Improving a Two-Helix Minibinder for a PsbP C-Terminal Domain, One Trial at a Time

The target is the PsbP C-terminal domain-containing protein from a Chlamydiota bacterium, possibly one domain of it.

Target sequence: MPYKKLLICLALICCSNLFAAKRNKADIPKVNHESEVVATEKPFALTPPKGWQYIKDKAQLPGKVELLFVGAGTTGQFTPSINLATEETLLPVEEYISLAKKYHESQGDTRCTPLGSLDTQAGPVQLLQIDRKTSWGDVRFIQASLINAGQAYVITATCLQKDFNSYCSPFFQTIQSFTIFGENARYGSE

The binder is a 65-residue minibinder, and it starts from this sequence.

Starting design: MKTFFTMKVIAFILILNDQGEKIIKEEEKEEEEEDDEDEEERFRKRLKLMIKLAKKAMEKILKKA

This is the structural model for those sequences.
């Protein structure tokens, strides 16, 4: 049992309480979500923070980036964002995370801290906190990774480290909203 | 070279913000027809340009690799 989950929970509580409702009650959402499932060619969804702009037109995004959410401007030159990107992989999740950490740590001015796992609507994701010194100051990335059916799903939430207390809650709320439909989803009317 | 997918995502984010900074500097030089409210529309236009330029820059980097 990873005691690191307990440490993550304590940190999240300090960031504003959010963690309490990893799932609403015992009730499982049902069929009335069918219209949302038809929205994309790929069967996943992610909910942007309140008031954020979003881009889902893949023609505007670099290859492999499926969604981009952008915070509605804070003062300053750095724009907070959340994206979802995917790649095919045959790696098991443990090796995927180990390689990710290794490559992040190989960068100068970069510190990578594993935060354990977090439950989402699509299952548990593994969390890495990456802190990097930049010309804008220290930048924090939270990368949540999950492997499902040969696909790695990587959600990256980014802000200045000094602003993380303000963005921590919306970041983790968005990550927890991640879901996968289709072959693995329960169709309510079926 | 030794890049992993999760690092490529971070590169995109950093390039996106670099382009945003450059665009803001250009906007500060060209405040002729300002005044037309629409702060939200100005932000939206800036965002579209940031993404376009960042995508272009990423394509150059991947092409070299």
């Amino acid at each position: 049992m990873p005691y690191k989950k307990l440490l993550i929970c304590l940190a999240l509580i300090c960031c504003s309480n959010l963690f309490a409702a990893k799932r609403n009650k015992a009730d499982i959402p049902k069929v009335n979500h069918e219209s949302e499932v038809v929205a994309t060619e790929k069967p996943f969804a992610l909910t942007p923070p309140k008031g954020w702009q979003y881009i889902k037109d893949k023609a505007q995004l670099p290859g492999k980036v499926e969604l981009l959410f952008v915070g509605a401007g804070t003062t300053g030159q750095f724009t907070p964002s959340i994206n979802l990107a995917t790649e095919e992989t045959l790696l098991p999740v443990e090796e995927y995370i180990s390689l990710a950490k290794k490559y992040h740590e190989s960068q100068g001015d970069t510190r990578c801290t594993p935060l354990g796992s977090l439950d989402t609507q699509a299952g548990p994701v593994q969390l890495l906190q990456i802190d990097r010194k930049t010309s804008w100051g220290d930048v924090r990335f939270i990368q949540a990774s999950l492997i499902n059916a040969g696909q790695a799903y990587v959600i990256t939430a980014t802000c200045l480290q000094k602003d993380f207390n303000s963005y921590c809650s919306p970041f983790f709320q968005t990550i927890q909203s991640f879901t996968i439909f289709g072959e693995n989803a329960r169709y309510g009317s079926e | 070279m030794k890049t992993f997918f999760t690092m490529k995502v971070i590169a995109f984010i950093l390039i996106l913000n670099d382009q945003g900074e450059k665009i803001i500097k250009e906007e500060e030089k060209e405040e002729e027809e300002e005044d037309d409210e629409d702060e939200e529309e100005r932000f939206r236009k800036r965002l579209k340009l940031m993404i376009k330029l960042a995508k272009k820059a990423m394509e150059k980097i991947l092409k070299k690799a």

Structures and outcomes here are all computed: "better" and "worse" describe how good an interface is predicted to be, and no experiment stands behind them.

The binder reaches the target with a short N-terminal loop and two helices. Its first helix runs over the target's strands, near F141, V154 and T156, and ends by the loop residue W136. Its second helix covers strand residues Q53, I55, L68 and V70, and reaches the turn around A59, L61 and P62. The loop before the first helix lies by a target helix carrying Y96, L99, A100 and Y103. Each trial changes the reference, meaning the best design so far.

Trial 1 makes the mutations I10F/E40V. In the reference, I10 sits in the first helix against the target's I130 and F141, while E40, in the second helix, has no steady contact. The pair brings a large predicted loss, and the reference stays. The model no longer places either new side chain reliably. A bulky ring may not fit where isoleucine did, but E40V could also contribute.

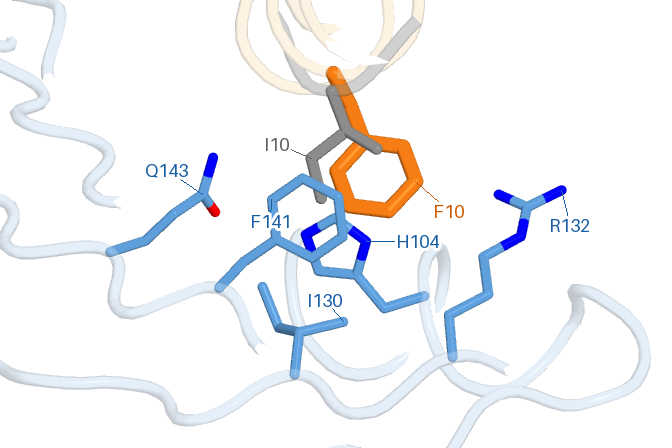
Close-up of I10F, with the old side chain gray, the new one orange and the target's H104, I130, R132, F141 and Q143 blue. The close-ups each come from a single predicted structure, whose polar contacts are dashed; only those that persist from model to model count as bonds in the text.

Trial 2 makes a single mutation, F4->E. F4 lies in the N-terminal loop and touches Y96, L99, A100 and Y103 on the target helix. The variant underperforms the reference in silico, which is kept. E4 holds on to Y103 alone, probably because a charged acid is poorly suited to a largely greasy patch.

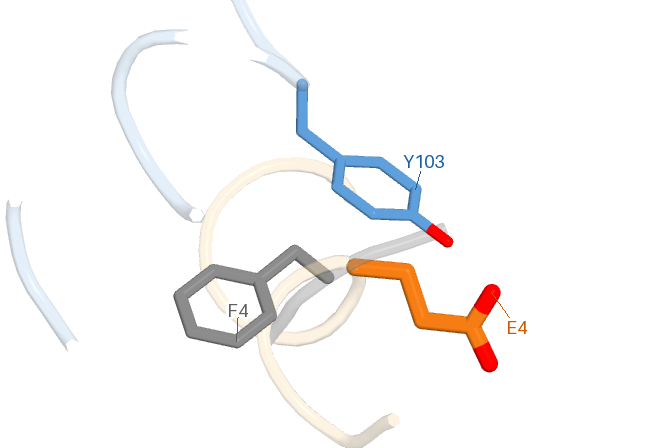
Close-up of F4E, with the old binder laid onto the new pose and the target's Y103 drawn.

Trial 3 combines K2->G and L14->V. K2, in the loop, makes only slight contact with the target's Y103; L14, in the first helix, rests on R132 and F141. The result is far worse in prediction, so the reference is unchanged. Neither new residue has a dependable position. Valine is smaller than leucine and may fill the space by F141 less well, though the trial cannot separate this from the loss of K2.

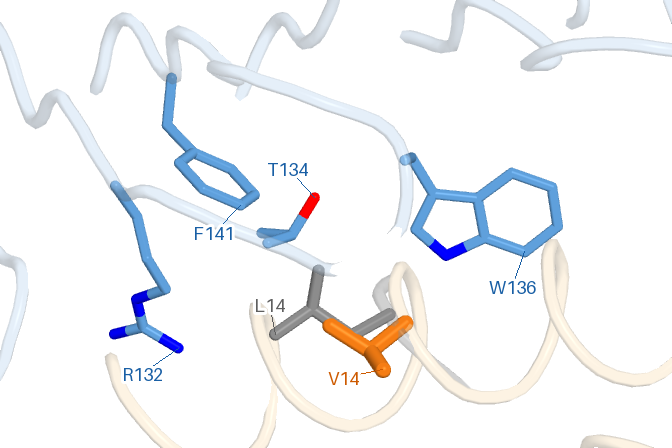
Close-up of L14V, with the target's R132, T134, W136 and F141 drawn.

Trial 4 joins F5->Y to I10->P. F5, at the start of the first helix, touches the target's K64, A85, T86, E87 and V154, and I10 touches I130 and F141. The predicted loss is large and the reference remains. No contacts can be read with trust for either residue. Proline commonly disrupts helices, which makes it a likely culprit, but F5Y is not cleared.

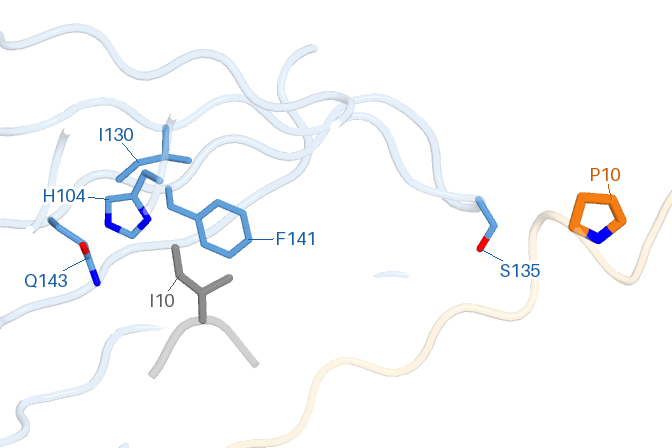
Close-up of I10P, laid onto the earlier design's pose, with the target's H104, I130, S135, F141 and Q143 drawn.

Trial 5 pairs K2->Y with L47->W. K2 again has its slight contact with Y103, and L47, in the second helix, sits on the target's Q53, I55 and V70. This double mutant falls far below the reference, which stands. Y2 grazes E87 instead, while W47 keeps V70, picks up T79 and gives up Q53 and I55. Tryptophan's size is a plausible reason, with K2Y a possible partner in the loss.

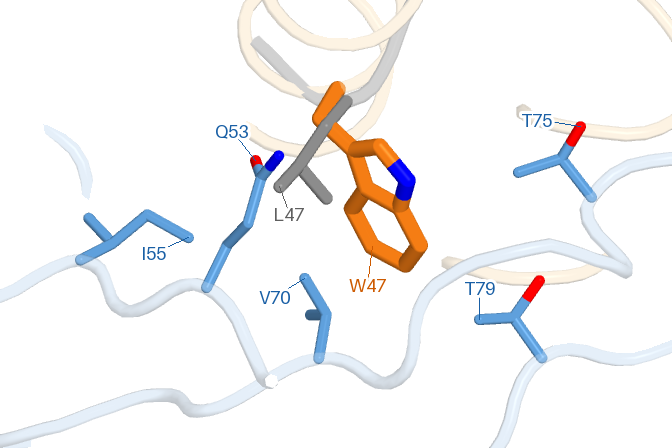
Close-up of L47W, with the target's Q53, I55, V70, T75 and T79 drawn.

Trial 6 returns to F4 with F4->L, at the residue that touches Y96, L99, A100 and Y103. The prediction is about level with the reference, and the mutation is not carried forward. L4 has no steady contact of its own, although the neighboring F5 gains V65. Beside trial 2, this suggests that the acid's charge hurts here more than the loss of the ring does.

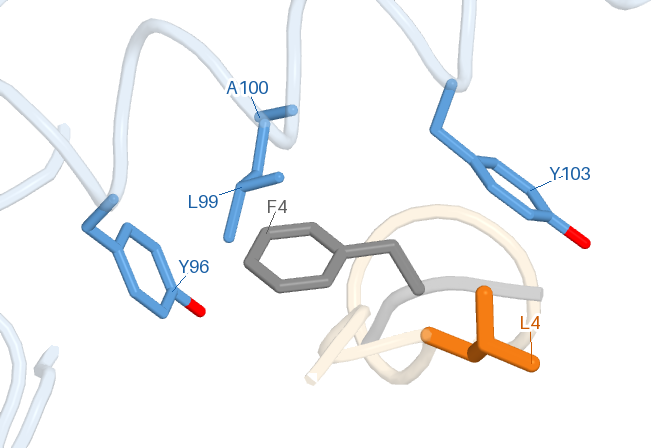
Close-up of F4L, with the target's Y96, L99, A100 and Y103 drawn.

Trial 7 tests F12->M. F12 is in the first helix and meets the target's P62. In silico the variant underperforms by a wide margin, leaving the reference in place. M12 still touches P62, but its neighbors shift: F5 gains G63 and V65 and loses E87, while T6 gains A85 and loses Y96 and Q143. Methionine lacks the flat aromatic face that can suit a proline, yet these contacts do not fully explain so large a drop.

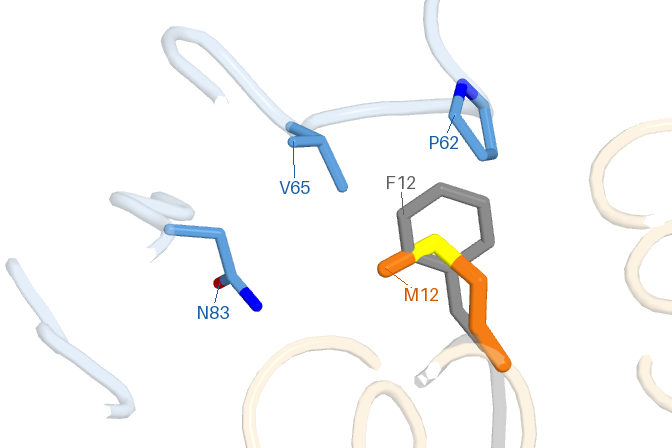
Close-up of F12M, with the target's P62, V65 and N83 drawn.

Trial 8 changes two first-helix residues, M7->F and L14->F. M7 touches the target's Y103 and Q107, and L14 touches R132 and F141. A large predicted loss follows, and the reference holds. Neither phenylalanine is placed reliably. Added bulk at one or both positions may be too much for the existing fit, but the trial cannot say which.

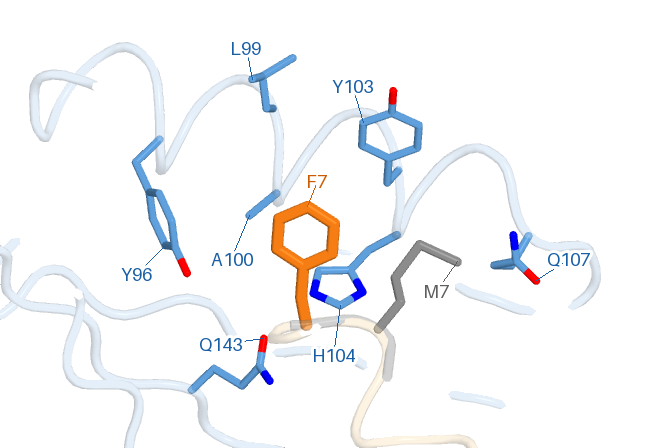
Close-up of M7F, laid onto the earlier design's pose, with the target's Y96, L99, A100, Y103, H104, Q107 and Q143 drawn.

Trial 9 makes I13->Q. I13 faces the target's strands from the first helix, against F141, T156 and T158. The variant is predicted to be far worse and is set aside. Q13 has no trustworthy placement. Glutamine's polar end is probably costly where isoleucine offered a greasy surface to F141.

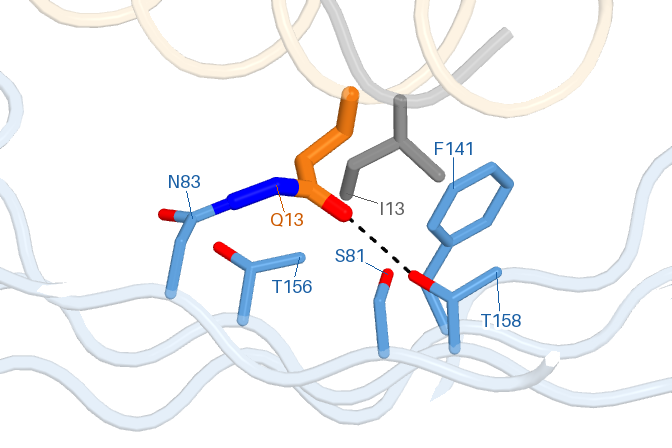
Close-up of I13Q, with the target's S81, N83, F141, T156 and T158 drawn.

Trial 10 combines F12->Y and R44->L. F12 meets the target's P62, and R44, in the second helix, has a slight contact with Q53. Together they outperform the reference in silico, a plain predicted gain, and the double mutant becomes the new reference. Y12 keeps P62 and adds V65, and L44 sits more firmly on Q53. Nearby, I51 gains Q60 and K55 gains A59, while T6 loses packing against Y96 and Q143. Tyrosine keeps the aromatic ring, which may help, but the two mutations share the credit.

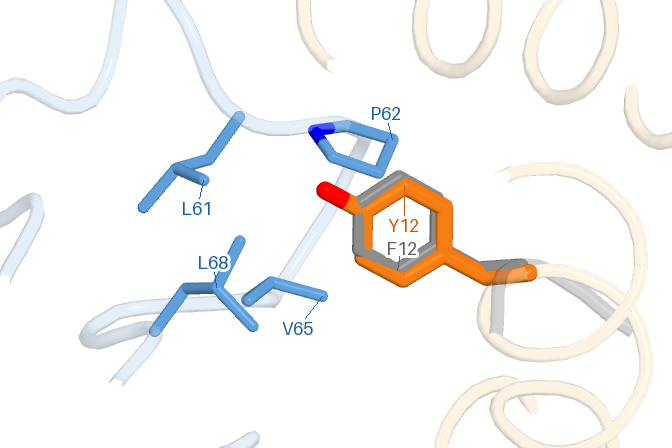
Close-up of F12Y, with the target's L61, P62, V65 and L68 drawn.

Trial 11 brings F4->L back, now with L16->I. In this reference F4 touches the target's L99, and L16, in the first helix, only brushes L68. The pair is predicted to be far worse, and the reference stays. Neither residue can be placed with confidence. F4L was neutral on the earlier reference, so L16I draws suspicion, but the background has changed and the contacts do not settle it.

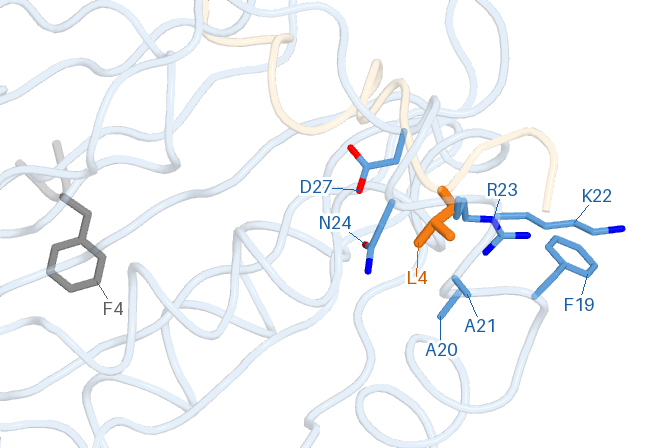
Close-up of F4L, laid onto the earlier design's pose, with the target's F19, A20, A21, K22, R23, N24 and D27 drawn.

Trial 12 joins I10->K to K55->R. I10 touches the target's F141. K55, in the second helix, uses its side chain to hydrogen-bond the backbone of A59 and also touches Q60, L61 and P62. The predicted loss is large, with the reference retained. Both new residues lack a reliable position. A charge beside F141 is an unpromising exchange for isoleucine, though K55R may matter as much.

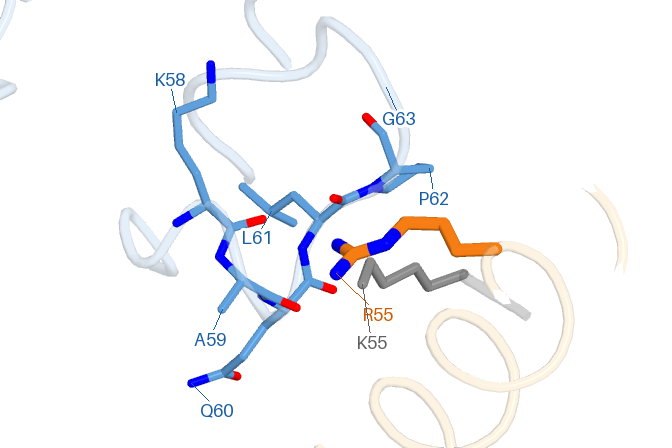
Close-up of K55R, laid onto the earlier design's pose, with the target's K58, A59, Q60, L61, P62 and G63 drawn.

Trial 13 makes K55->R alone, at the same lysine with its bond to the backbone of A59 and its contacts with A59, Q60, L61 and P62. It too falls far short of the reference, which is kept. R55 finds no dependable place. Arginine keeps the positive charge, so charge alone seems insufficient; its larger end group may fit this turn poorly. This mutation could therefore account for trial 12 by itself, leaving I10K unjudged.

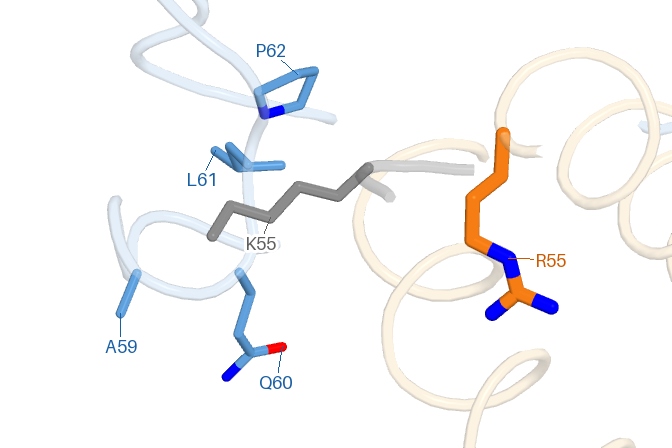
Close-up of K55R on its own, laid onto the earlier design's pose, with the target's A59, Q60, L61 and P62 drawn.

Trial 14 makes F43->L. F43 opens the second helix's contact surface and touches the target's loop residue A72. The prediction drops far below the reference, which does not change. L43 is not placed reliably. Leucine offers less surface than phenylalanine, but one lost contact with A72 hardly explains the size of the fall.

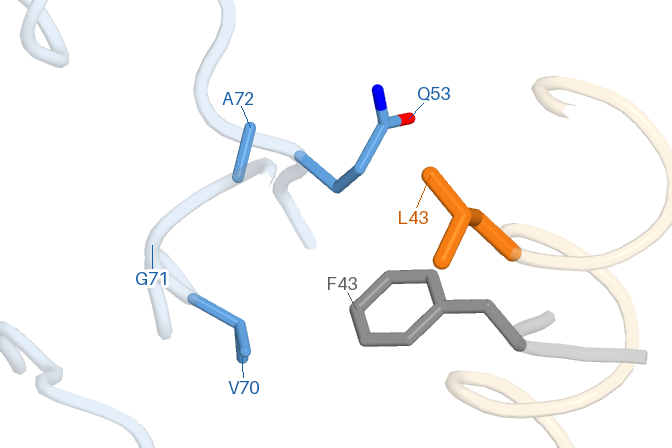
Close-up of F43L, with the target's Q53, V70, G71 and A72 drawn.

Trial 15 makes E21->K. E21, toward the end of the first helix, hydrogen-bonds the target's W136. The variant outperforms the reference in silico, a plain gain, and is carried forward. K21 now lies against W136 instead of bonding to it. T3 gains Y103, F4 gains T89 and Y96, and D18 loses its packing on W136. A positive charge can sit favorably beside an aromatic ring, which may be why lysine suits this spot.

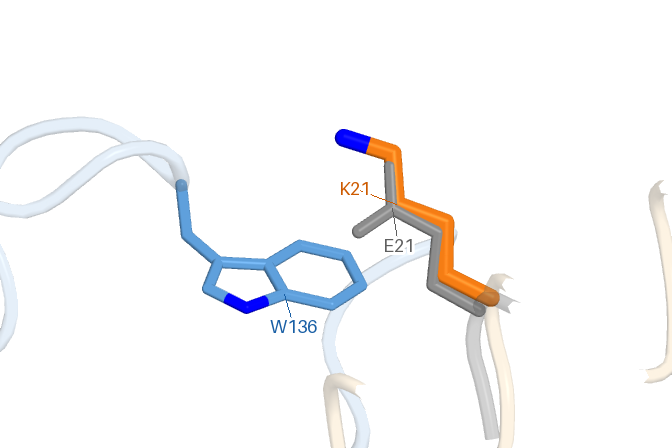
Close-up of E21K, with the target's W136 drawn.

Trial 16 pairs F5->Y with I51->V. F5 now touches the target's G63, K64, V65 and A85, and its backbone hydrogen-bonds E87; I51, in the second helix, touches I55, Q60 and L68. The pair underperforms, and the reference remains. Y5 keeps K64 and the backbone bond but loses the other three, while V51 loses L68. L16 picks up L68 and L47 picks up I55, but F4 loses T89 and V9 loses T156. Tyrosine's added polarity and valine's smaller size may both cost something.

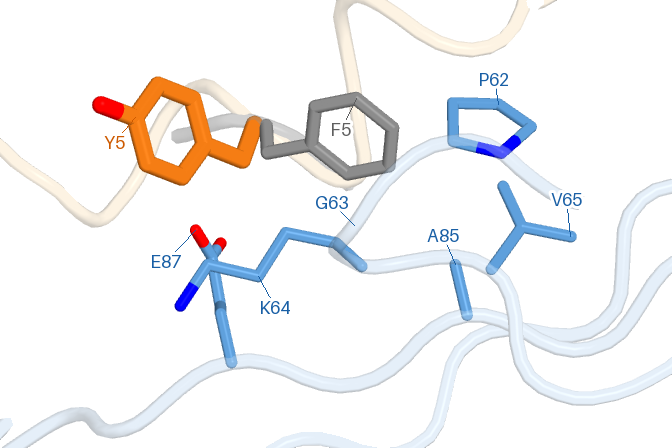
Close-up of F5Y in the pair with I51V, with the target's P62, G63, K64, V65, A85 and E87 drawn.

Trial 17 sets F5->Y beside N17->S. F5 has the contacts just described. N17, in the first helix, touches the target's F78 and W136, and its side chain hydrogen-bonds the backbone of T79. The predicted loss is large, and the reference is untouched. Neither residue is placed dependably. Serine is shorter than asparagine and may not reach the same partners, but F5Y clouds the verdict.

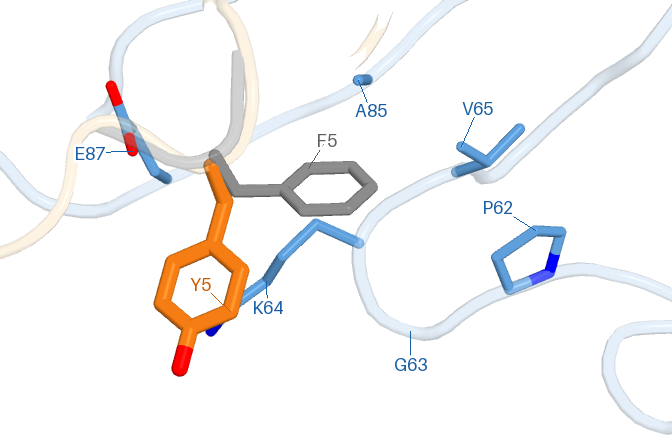
Close-up of F5Y in the pair with N17S, with the target's P62, G63, K64, V65, A85 and E87 drawn.

Trial 18 combines F5->E and Y12->F. F5 again touches G63, K64, V65 and A85, with its backbone bonded to E87, and Y12 touches P62 and V65. The double mutant is predicted to be worse, so the reference stands. E5 keeps K64 and the backbone bond, F12 trades V65 for L68, and T6 bonds E87 through its side chain rather than its backbone. F4 swaps T89 for L99, and M7 loses L99. Attraction between E5 and K64 apparently does not repay the lost greasy contacts.

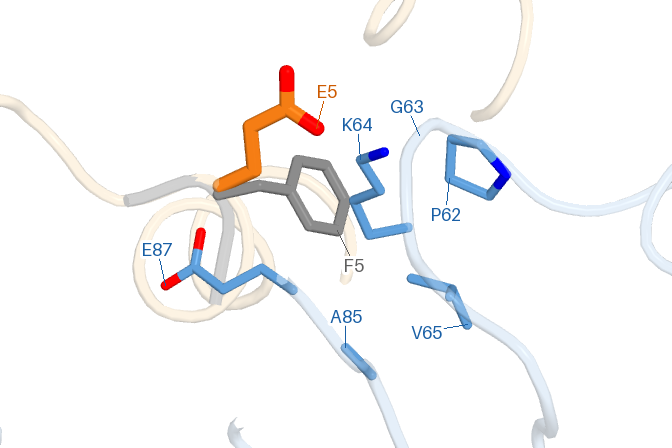
Close-up of F5E, with the target's P62, G63, K64, V65, A85 and E87 drawn.

The overall best is the reference set in trial 15, which carries F12Y, R44L and E21K and is predicted to be far better than the starting design.

Final design: MKTFFTMKVIAYILILNDQGKKIIKEEEKEEEEEDDEDEEERFLKRLKLMIKLAKKAMEKILKKA

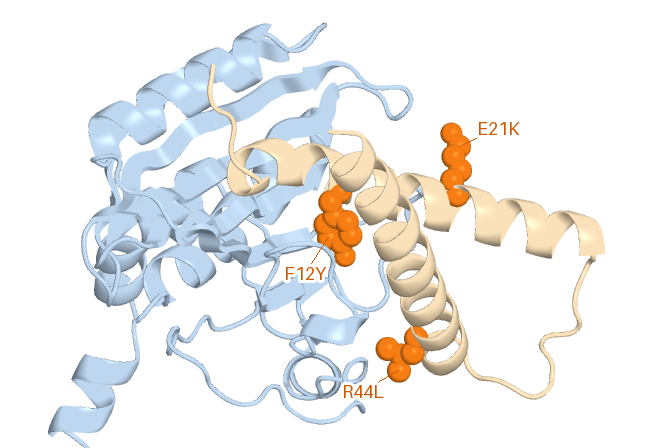
The whole final complex, with the target pale blue, the binder pale orange and the side chains that differ from the start shown as orange spheres.

For this target, the predictions favor a greasy first helix against the strands. I13 should stay hydrophobic beside F141, T156 and T158. I10 and L14 also meet F141, and every change tried there fails, though always with a partner mutation. Position 12 wants an aromatic residue near P62: methionine fails alone, and tyrosine belongs to the best design, though its own share of the gain is unproven. F5 looks best left as phenylalanine, again with doubt, since its changes never came alone. Position 4 tolerates leucine in the starting design but not an acid.

At the helix's far end, lysine at 21 is favored beside W136, and N17 is worth keeping until serine is tested alone. On the second helix, the predictions favor phenylalanine at 43 and lysine, not arginine, at 55, where it bonds the backbone of A59. Leucine at 44 comes with the gain of trial 10, and L47 and I51 seem best kept as they are, though their replacements were tested only in pairs. The main things to avoid are charged or polar groups on the greasy patches and changes of size where the fit is already close.